# Side-chain changes in a minibinder against ferrous iron transport protein A

Target, ferrous iron transport protein A from Clostridia: MVYPLNELNPGETAEVVWIISDPYMSDRLDSLGFSFKEHITCILGGSRDSMSAYLIRGTLIALRTENAKEVLVRSLGCV

Starting minibinder, 73 residues: SNHKADIFFMTPKFAKKFKDDPDVQKYRRLAKKYKKALKNGDKKKAQKLLIKLAKTHVKIAEKHAEVISEVKQ

Modelled complex:
Amino acid sequence: MVYPLNELNPGETAEVVWIISDPYMSDRLDSLGFSFKEHITCILGGSRDSMSAYLIRGTLIALRTENAKEVLVRSLGCV
Amino acid sequence: SNHKADIFFMTPKFAKKFKDDPDVQKYRRLAKKYKKALKNGDKKKAQKLLIKLAKTHVKIAEKHAEVISEVKQ
Repeated sequence: MVYPLNELNPGETAEVVWIISDPYMSDRLDSLGFSFKEHITCILGGSRDSMSAYLIRGTLIALRTENAKEVLVRSLGCV
Repeated sequence: SNHKADIFFMTPKFAKKFKDDPDVQKYRRLAKKYKKALKNGDKKKAQKLLIKLAKTHVKIAEKHAEVISEVKQ
């Protein structure tokens, strides 16, 4: 099942399926490692008005919920 | 809210520019401890440190997100 990254719970890992952001934001996300099949782990979940923290390729990235919603992921199952 | 959507990650340039920010200083100390815990194979300690690092990282990011929103970068 594919779902927005902001729905990934702390401690869970998913893989990137697709990014629906505008071209500028998509390029920024891709350069940081948000690209097809990359694994993302949620470290800290945010409230509606705060940022969440994700670990991808060994880098800690903070994203606002509105940007995280634009990154579509799927769970890796039991790992 | 007038906040613009944005992304934040710690870079050497950012850390140097804000070296006097207590949160940046804390982030750098936590990062060193985290890397050491990973090297030592202490997974439990590494996990606790990663959570603290993430909280500090978000605090730094929210501080700068407000400035960006005000100046519309």

The site combined a hydrophobic patch, an exposed strand and the adjoining strand faces. From a binder loop, Ile7 lay against target Met25, Arg28, Leu29, Leu32 and Leu63, while binder Phe8 made a backbone hydrogen bond with target Ala62. The binder's third helix covered a mostly nonpolar target surface that included Ile43, Leu44, Met51 and Leu60. All structures and outcomes were computed predictions, and none was measured.

## 1. Asp6→Gly/Phe9→Val

Introduced into the starting binder, Asp6→Gly/Phe9→Val was a predicted improvement for binding. In the loop, Asp6 had formed a salt bridge with target Arg28, whereas Gly6 made a backbone hydrogen bond with target Arg64. Val9 kept the contact with target Leu32 but fell short of Ile61. Binder His57 also lost target Ile61, along with a hydrogen bond to the backbone of target Leu60. Glycine's flexibility may have eased pairing with the strand, but neither change was tested alone. This variant became the current lead.

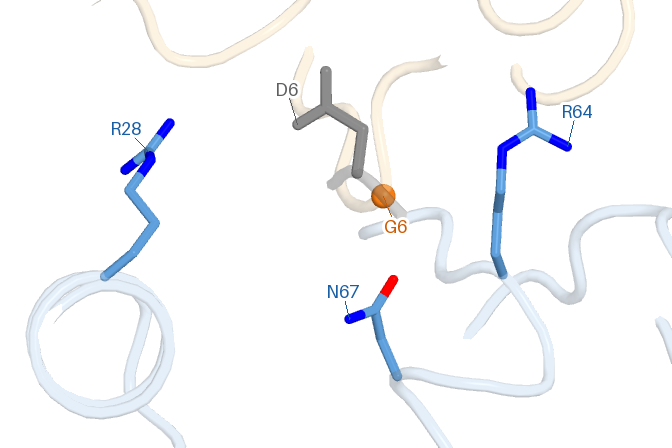
Asp6→Gly with target Arg28, Arg64 and Asn67, showing the old side chain in gray, the new residue in orange and the target's residues in blue. Dashes in these pictures mark polar contacts in a single prediction; the discussion ignores those that don't recur across predictions.

## 2. Ser69→Asp

Ser69→Asp likely favored complex formation in the model, and it was carried forward. Neither residue at this position in the fourth helix held a stable target contact, although binder Val58 picked up target Met51. Attraction between the new carboxylate and target Arg28 was a plausible but unproven cause.

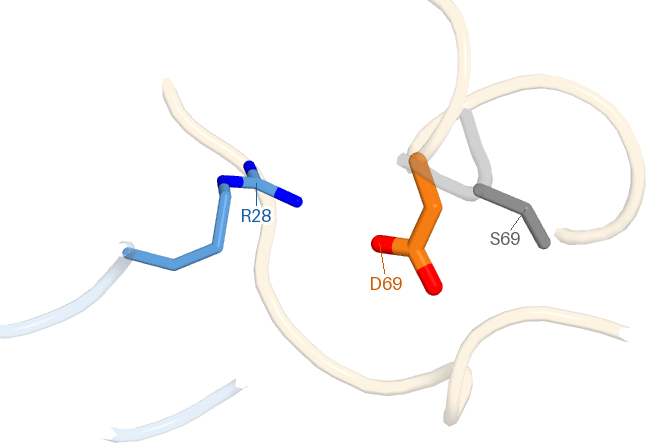
Ser69→Asp with target Arg28.

## 3. Lys4→Tyr

On this prediction, Lys4→Tyr would make binding weaker, so the current lead stood. Lys4, in the loop, had only grazed target Met25, while the tyrosine rested against target Tyr24. The added aromatic contact apparently did not make up for lysine's charge or flexibility.

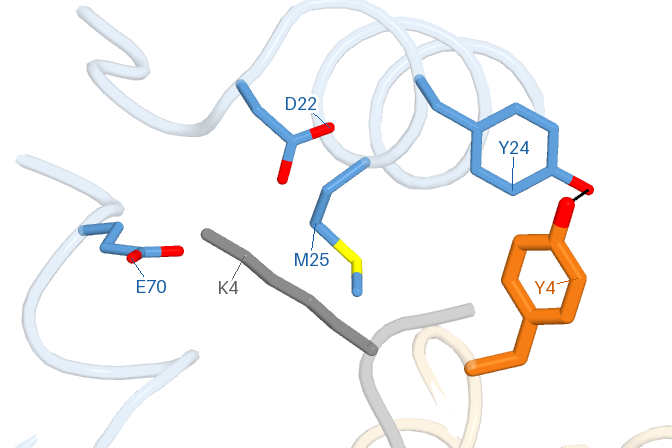
Lys4→Tyr with target Asp22, Tyr24, Met25 and Glu70.

## 4. Gly6→Tyr

The Gly6→Tyr change seemed to hurt predicted binding badly and was dropped. Tyr6 preserved the backbone hydrogen bond to target Arg64 and also packed against that residue. With no contact lost, the interface offered no clear explanation for the decline.

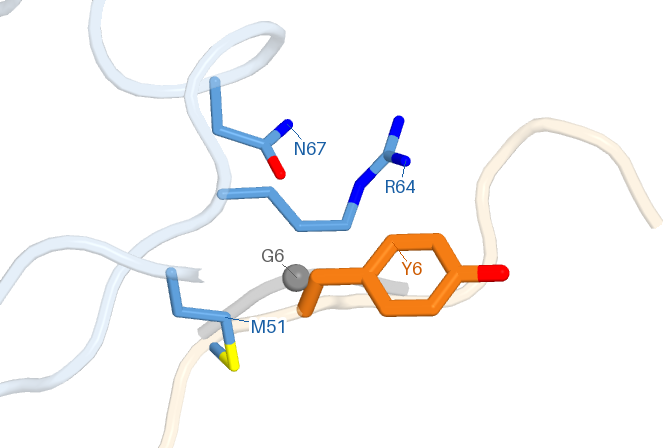
Gly6→Tyr with target Met51, Arg64 and Asn67.

## 5. Lys72→Gln

Against the current lead, Lys72→Gln won on predicted binding by a wide margin and was kept. Position 72, in the fourth helix, had no lasting target contact before or after. Elsewhere, binder Lys4 settled against target Arg64, and binder Val58 left target Met51. Removing a positive charge may have eased repulsion from target Arg28, though direct contacts did not account for so large a gain. The new lead had salt bridges from binder Glu62 to target Arg64 and from binder Asp69 to target Arg28.

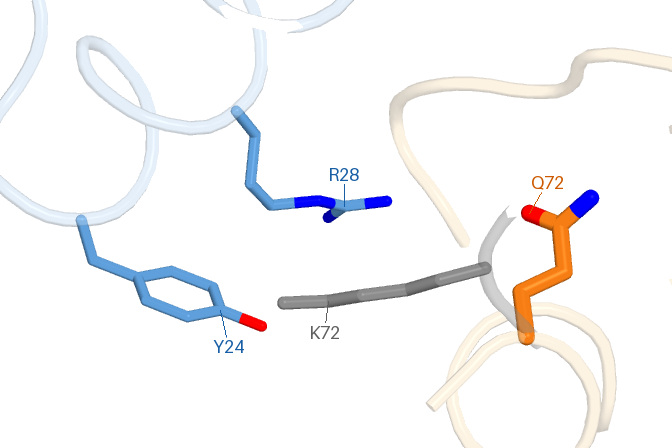
Lys72→Gln with target Tyr24 and Arg28.

## 6. His57→Met/Ala61→Gly

With His57→Met/Ala61→Gly, computed affinity for the target was about maintained, and the current lead stayed. In the third helix, Met57 added target Ile61 to histidine's contacts with Leu60 and Ala62, while Gly61 gave up most of alanine's contact with target Met51. Binder Phe8 and Val58 took over from Glu62 on that methionine, and binder Leu50 replaced Leu53 on target Leu60. The gains and losses in packing may have balanced.

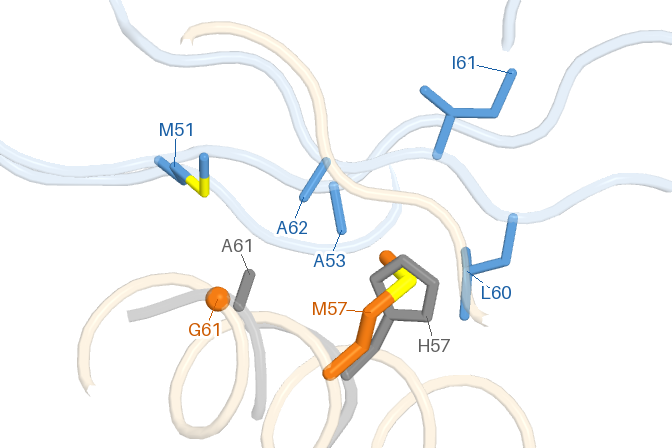
His57→Met/Ala61→Gly with target Met51, Ala53, Leu60, Ile61 and Ala62.

## 7. Lys4→Thr

Introduced into the current lead, Lys4→Thr was a large setback for predicted binding. The long lysine had lain against target Arg64, but the short, branched threonine found no steady partner. That arginine also lost its hydrogen bond to the backbone of binder Ala5 and its salt bridge with binder Glu62. Lysine, which was retained, may have helped organize this corner of the interface.

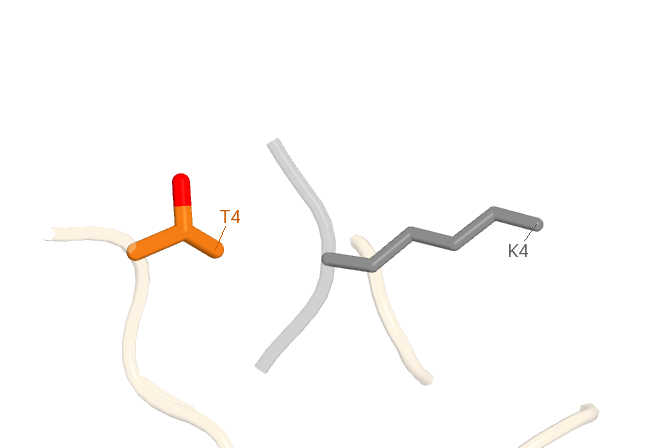
Lys4→Thr, with the old binder laid onto the new pose and no target residue near enough to draw.

## 8. Ala5→Trp

Ala5→Trp was predicted to disfavor complex formation strongly and was discarded. Trp5 kept the backbone hydrogen bond to target Arg64, but its indole ring gained no contact. Binder Lys4 and Glu62 both disengaged from the arginine, suggesting that the added bulk disturbed the loop's surroundings.

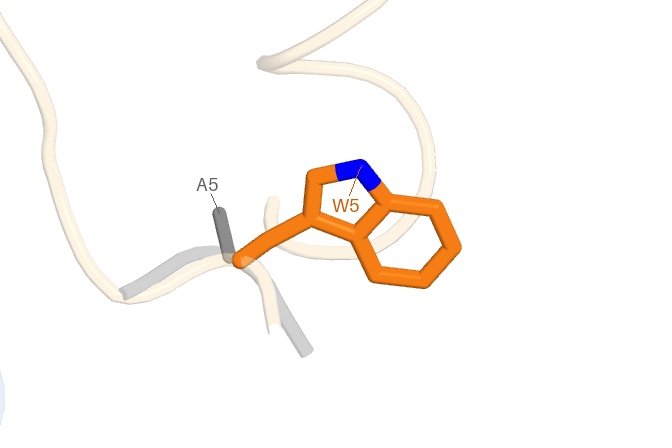
Ala5→Trp, with no target residue near enough to draw.

## 9. Phe8→Ile

On this prediction, Phe8→Ile would make binding much weaker, so phenylalanine stayed. Ile8 held the backbone hydrogen bond with target Ala62 and, like binder Val58, gained contact with target Met51. However, binder His57 lost target Ala62, and binder Glu62 lost its salt bridge. The aromatic ring may have helped position the loop relative to the third helix in a way that a β-branched side chain could not.

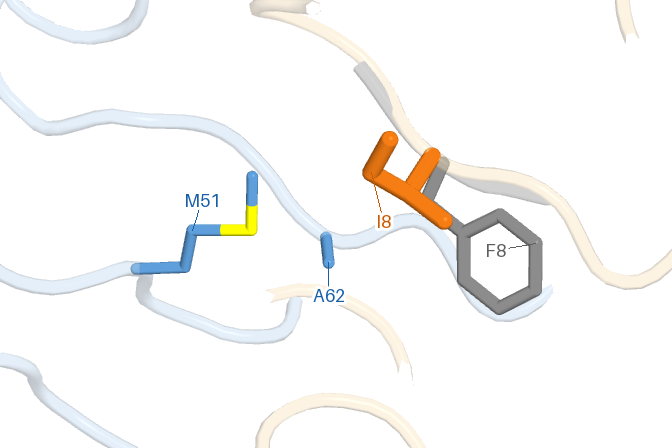
Phe8→Ile with target Met51 and Ala62.

## 10. His57→Leu

The His57→Leu change seemed to do little to modelled binding and was not adopted. Like methionine, leucine reached target Ile61 as well as Leu60 and Ala62. Binder Leu50 again replaced Leu53 on target Leu60, and binder Val58 met target Met51. This nonpolar stretch of strand apparently had no particular need for histidine's polar ring.

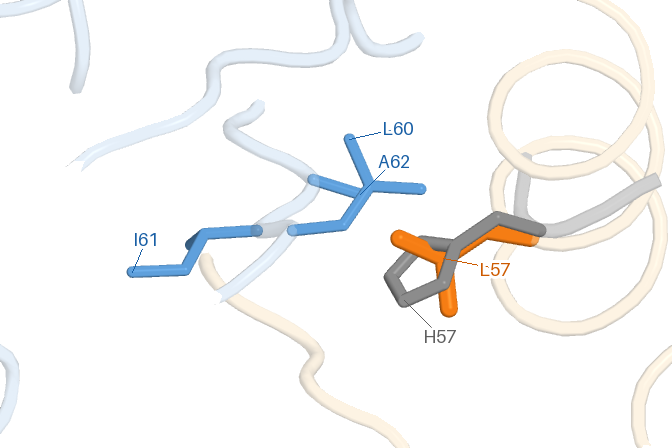
His57→Leu with target Leu60, Ile61 and Ala62.

## 11. Leu53→Phe

Against the current lead, Leu53→Phe likely tied on predicted binding, and leucine was kept. Both side chains reached from the third helix to target Leu60, and no other contact changed. The larger ring found no additional partner, so either hydrophobic residue appeared sufficient.

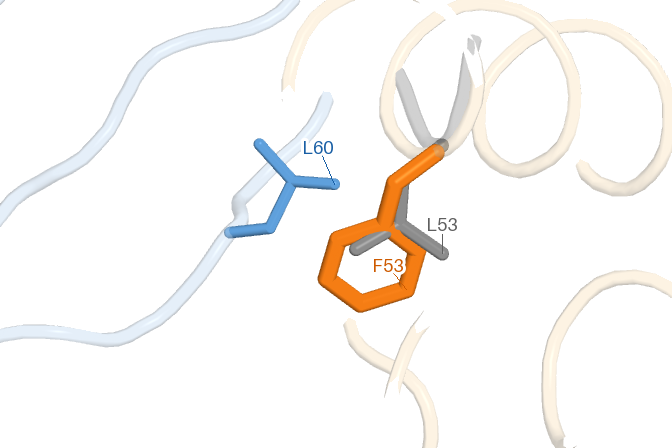
Leu53→Phe with target Leu60.

## 12. Gly6→His

After Gly6→His, expected affinity for the target was about the same, and glycine stayed. His6 kept the backbone bond to target Arg64, packed against target Met25, Glu66 and Asn67, and hydrogen-bonded to the last two. Binder Lys4 meanwhile lost its contact with the arginine. Position 6 could therefore accept a sizeable side chain, perhaps when new hydrogen bonds repaid the cost of fitting it in.

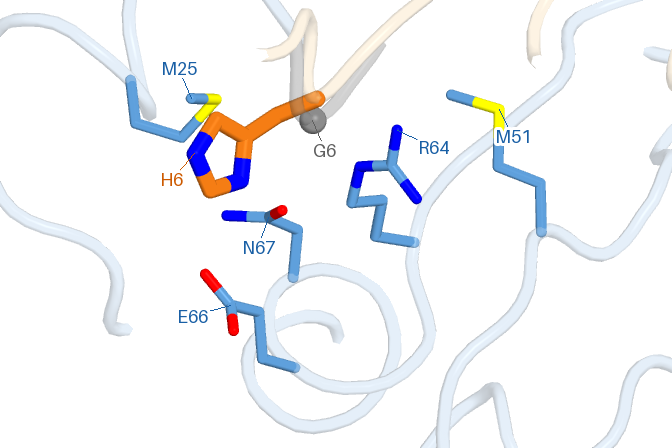
Gly6→His with target Met25, Met51, Arg64, Glu66 and Asn67.

## 13. Val58→Leu/Glu62→Asp

Introduced together, Val58→Leu/Glu62→Asp was a neutral change for predicted binding and was not carried forward. In the third helix, Val58 had touched only target Leu44, while Leu58 also covered target Met51, Ser52 and Ala53. The shorter Asp62 lost glutamate's packing with target Asp49 and Met51 and its salt bridge to Arg64. Binder Phe8 replaced Ala61 on the target methionine. Broader hydrophobic coverage may have offset the missing bridge, but the two effects were not separated.

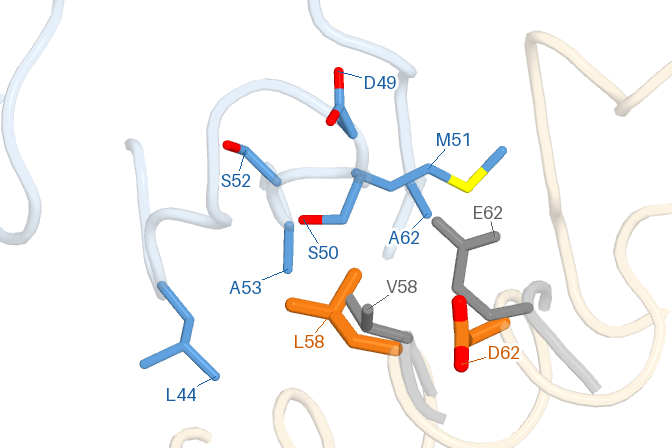
Val58→Leu/Glu62→Asp with target Leu44, Asp49, Met51, Ser52 and Ala53 among the residues drawn.

## 14. Gly6→Lys/Phe8→Ile

Gly6→Lys/Phe8→Ile strongly disfavored complex formation in the model and was dropped. Gly6 and Phe8 had paired with the backbone of target Arg64 and Ala62, but the variant could not be placed reliably, so its contacts were unknown. Because Phe8→Ile had already fared badly alone, lysine's share of the decline could not be judged.

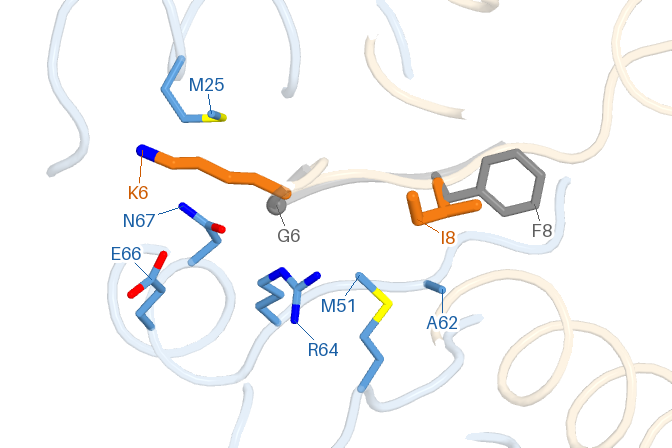
Gly6→Lys/Phe8→Ile with target Met25, Met51, Ala62, Arg64, Glu66 and Asn67.

## 15. Gly6→Tyr

On this prediction, Gly6→Tyr, now in the lead carrying Gln72, would again make binding much weaker. Tyr6 kept the backbone bond to target Arg64 and lay against target Glu66 and Asn67, without the hydrogen bonds histidine had made there. Binder Glu62 lost both target Met51 and its salt bridge, although binder Val58 gained the methionine. The larger ring may have fitted this polar spot poorly, and glycine was retained.

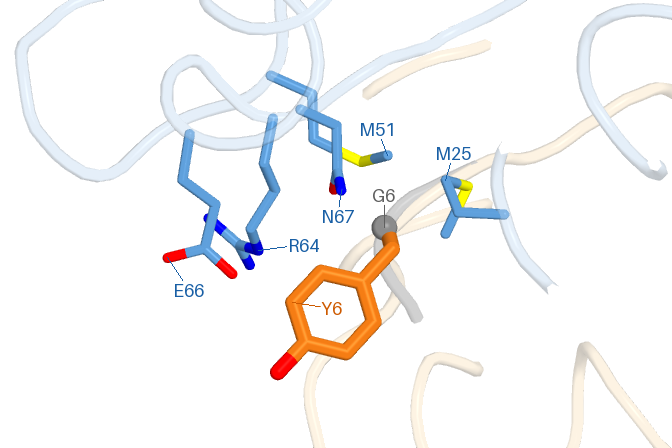
Gly6→Tyr with target Met25, Met51, Arg64, Glu66 and Asn67.

## 16. Ala61→Val/Glu62→Arg

The Ala61→Val/Glu62→Arg change seemed to hurt computed binding severely and was discarded. Val61 still packed against target Met51, but Arg62 only brushed target Ser50 and Met51, and the bridge to Arg64 was gone. Binder Lys4, Leu53 and Asp69 also lost target Arg64, Leu60 and Arg28, respectively, while binder His57 and Val58 gained some packing. Charge reversal near the target's Arg64 was a plausible cause, though valine may have contributed.

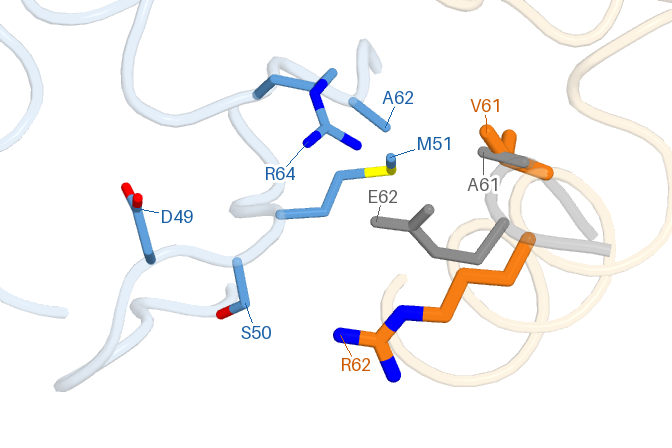
Ala61→Val/Glu62→Arg with target Asp49, Ser50, Met51, Ala62 and Arg64.

## 17. His57→Met

Against the current lead, His57→Met alone likely tied on modelled binding, so histidine stayed. Methionine again added target Ile61 to Leu60 and Ala62, while binder Leu50 gained target Leu60 and binder Val58 gained target Met51. The similar result in trial 6 suggested that Ala61→Gly had also mattered little there.

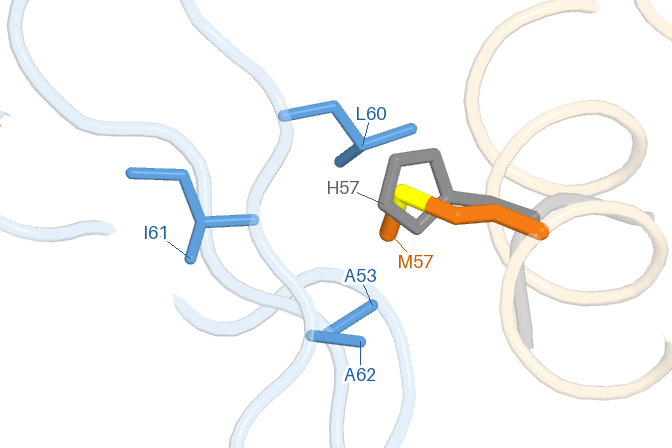
His57→Met with target Ala53, Leu60, Ile61 and Ala62.

## 18. His57→Tyr

With His57→Tyr, predicted affinity for the target was roughly maintained, and the current lead stood. Tyr57 kept histidine's contacts, reached target Ile61 and hydrogen-bonded to the backbone of target Leu60. Binder Ala54 lost that leucine, and binder Val58 gained target Met51. Position 57 appeared tolerant, with even an added hydrogen bond bringing no net benefit.

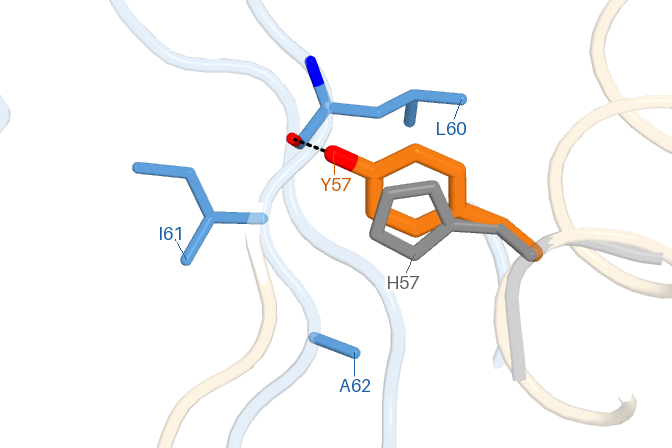
His57→Tyr with target Leu60, Ile61 and Ala62.

## 19. Ala5→Leu/Tyr27→Glu

Introduced into the current lead, Ala5→Leu/Tyr27→Glu was a major setback for predicted binding and was not kept. Leu5 retained the backbone hydrogen bond to target Arg64 and added packing on target Met51. In the second helix, Glu27 lost tyrosine's faint contact with target Leu60. Binder His57 and Gln73 gained hydrogen bonds to target Leu60 and Tyr24, respectively, but both salt bridges and binder Lys4's contact with target Arg64 disappeared. The losses around that arginine resembled those with Ala5→Trp, although neither change could be blamed alone.

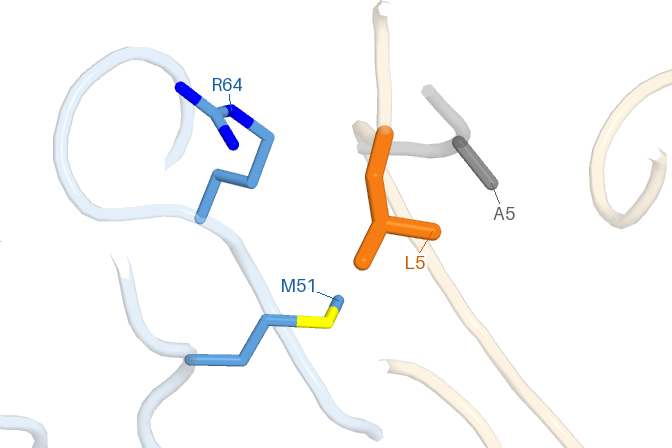
Ala5→Leu with target Met51 and Arg64.

## The resulting design and the target's preferences

The best design overall came from trial 5. It carried Asp6→Gly/Phe9→Val/Ser69→Asp/Lys72→Gln, had a confidently modelled interface and was predicted to bind far better than the start.

Final sequence: SNHKAGIFVMTPKFAKKFKDDPDVQKYRRLAKKYKKALKNGDKKKAQKLLIKLAKTHVKIAEKHAEVIDEVQQ

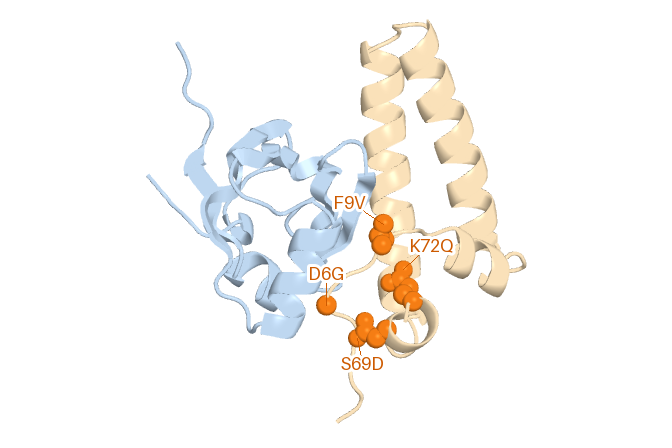
The whole final complex, with the target in pale blue, the binder in pale orange and the side chains that differ from the start as orange spheres.

The predictions favored a binder loop that set hydrophobic Ile7 into the patch around target Leu29 and paired the backbones of positions 6 and 8 with target Arg64 and Ala62. In that loop they preferred long, positive Lys4, small Ala5, glycine or histidine at position 6, and aromatic Phe8. Tyrosine at 4 or 6, threonine at 4, tryptophan at 5 and isoleucine at 8 were best avoided, even where they added contacts.

Along the third helix, binder Leu50, Leu53, Ala54, Lys55, His57, Val58 and Ala61 supplied mostly nonpolar packing over target Ile43, Leu44, Met51 and Leu60. Position 53 accepted leucine or phenylalanine, and position 57 accepted histidine, methionine, leucine or tyrosine, with little to choose between them.

Near the target's arginines, the predictions favored acidic or neutral binder residues: Glu62 facing target Arg64, Asp69 facing target Arg28, and glutamine over lysine at position 72. Loss of the Glu62 salt bridge accompanied most of the large predicted setbacks and was tolerated only alongside the broader packing of binder Leu58, so changes that disturb it were best avoided.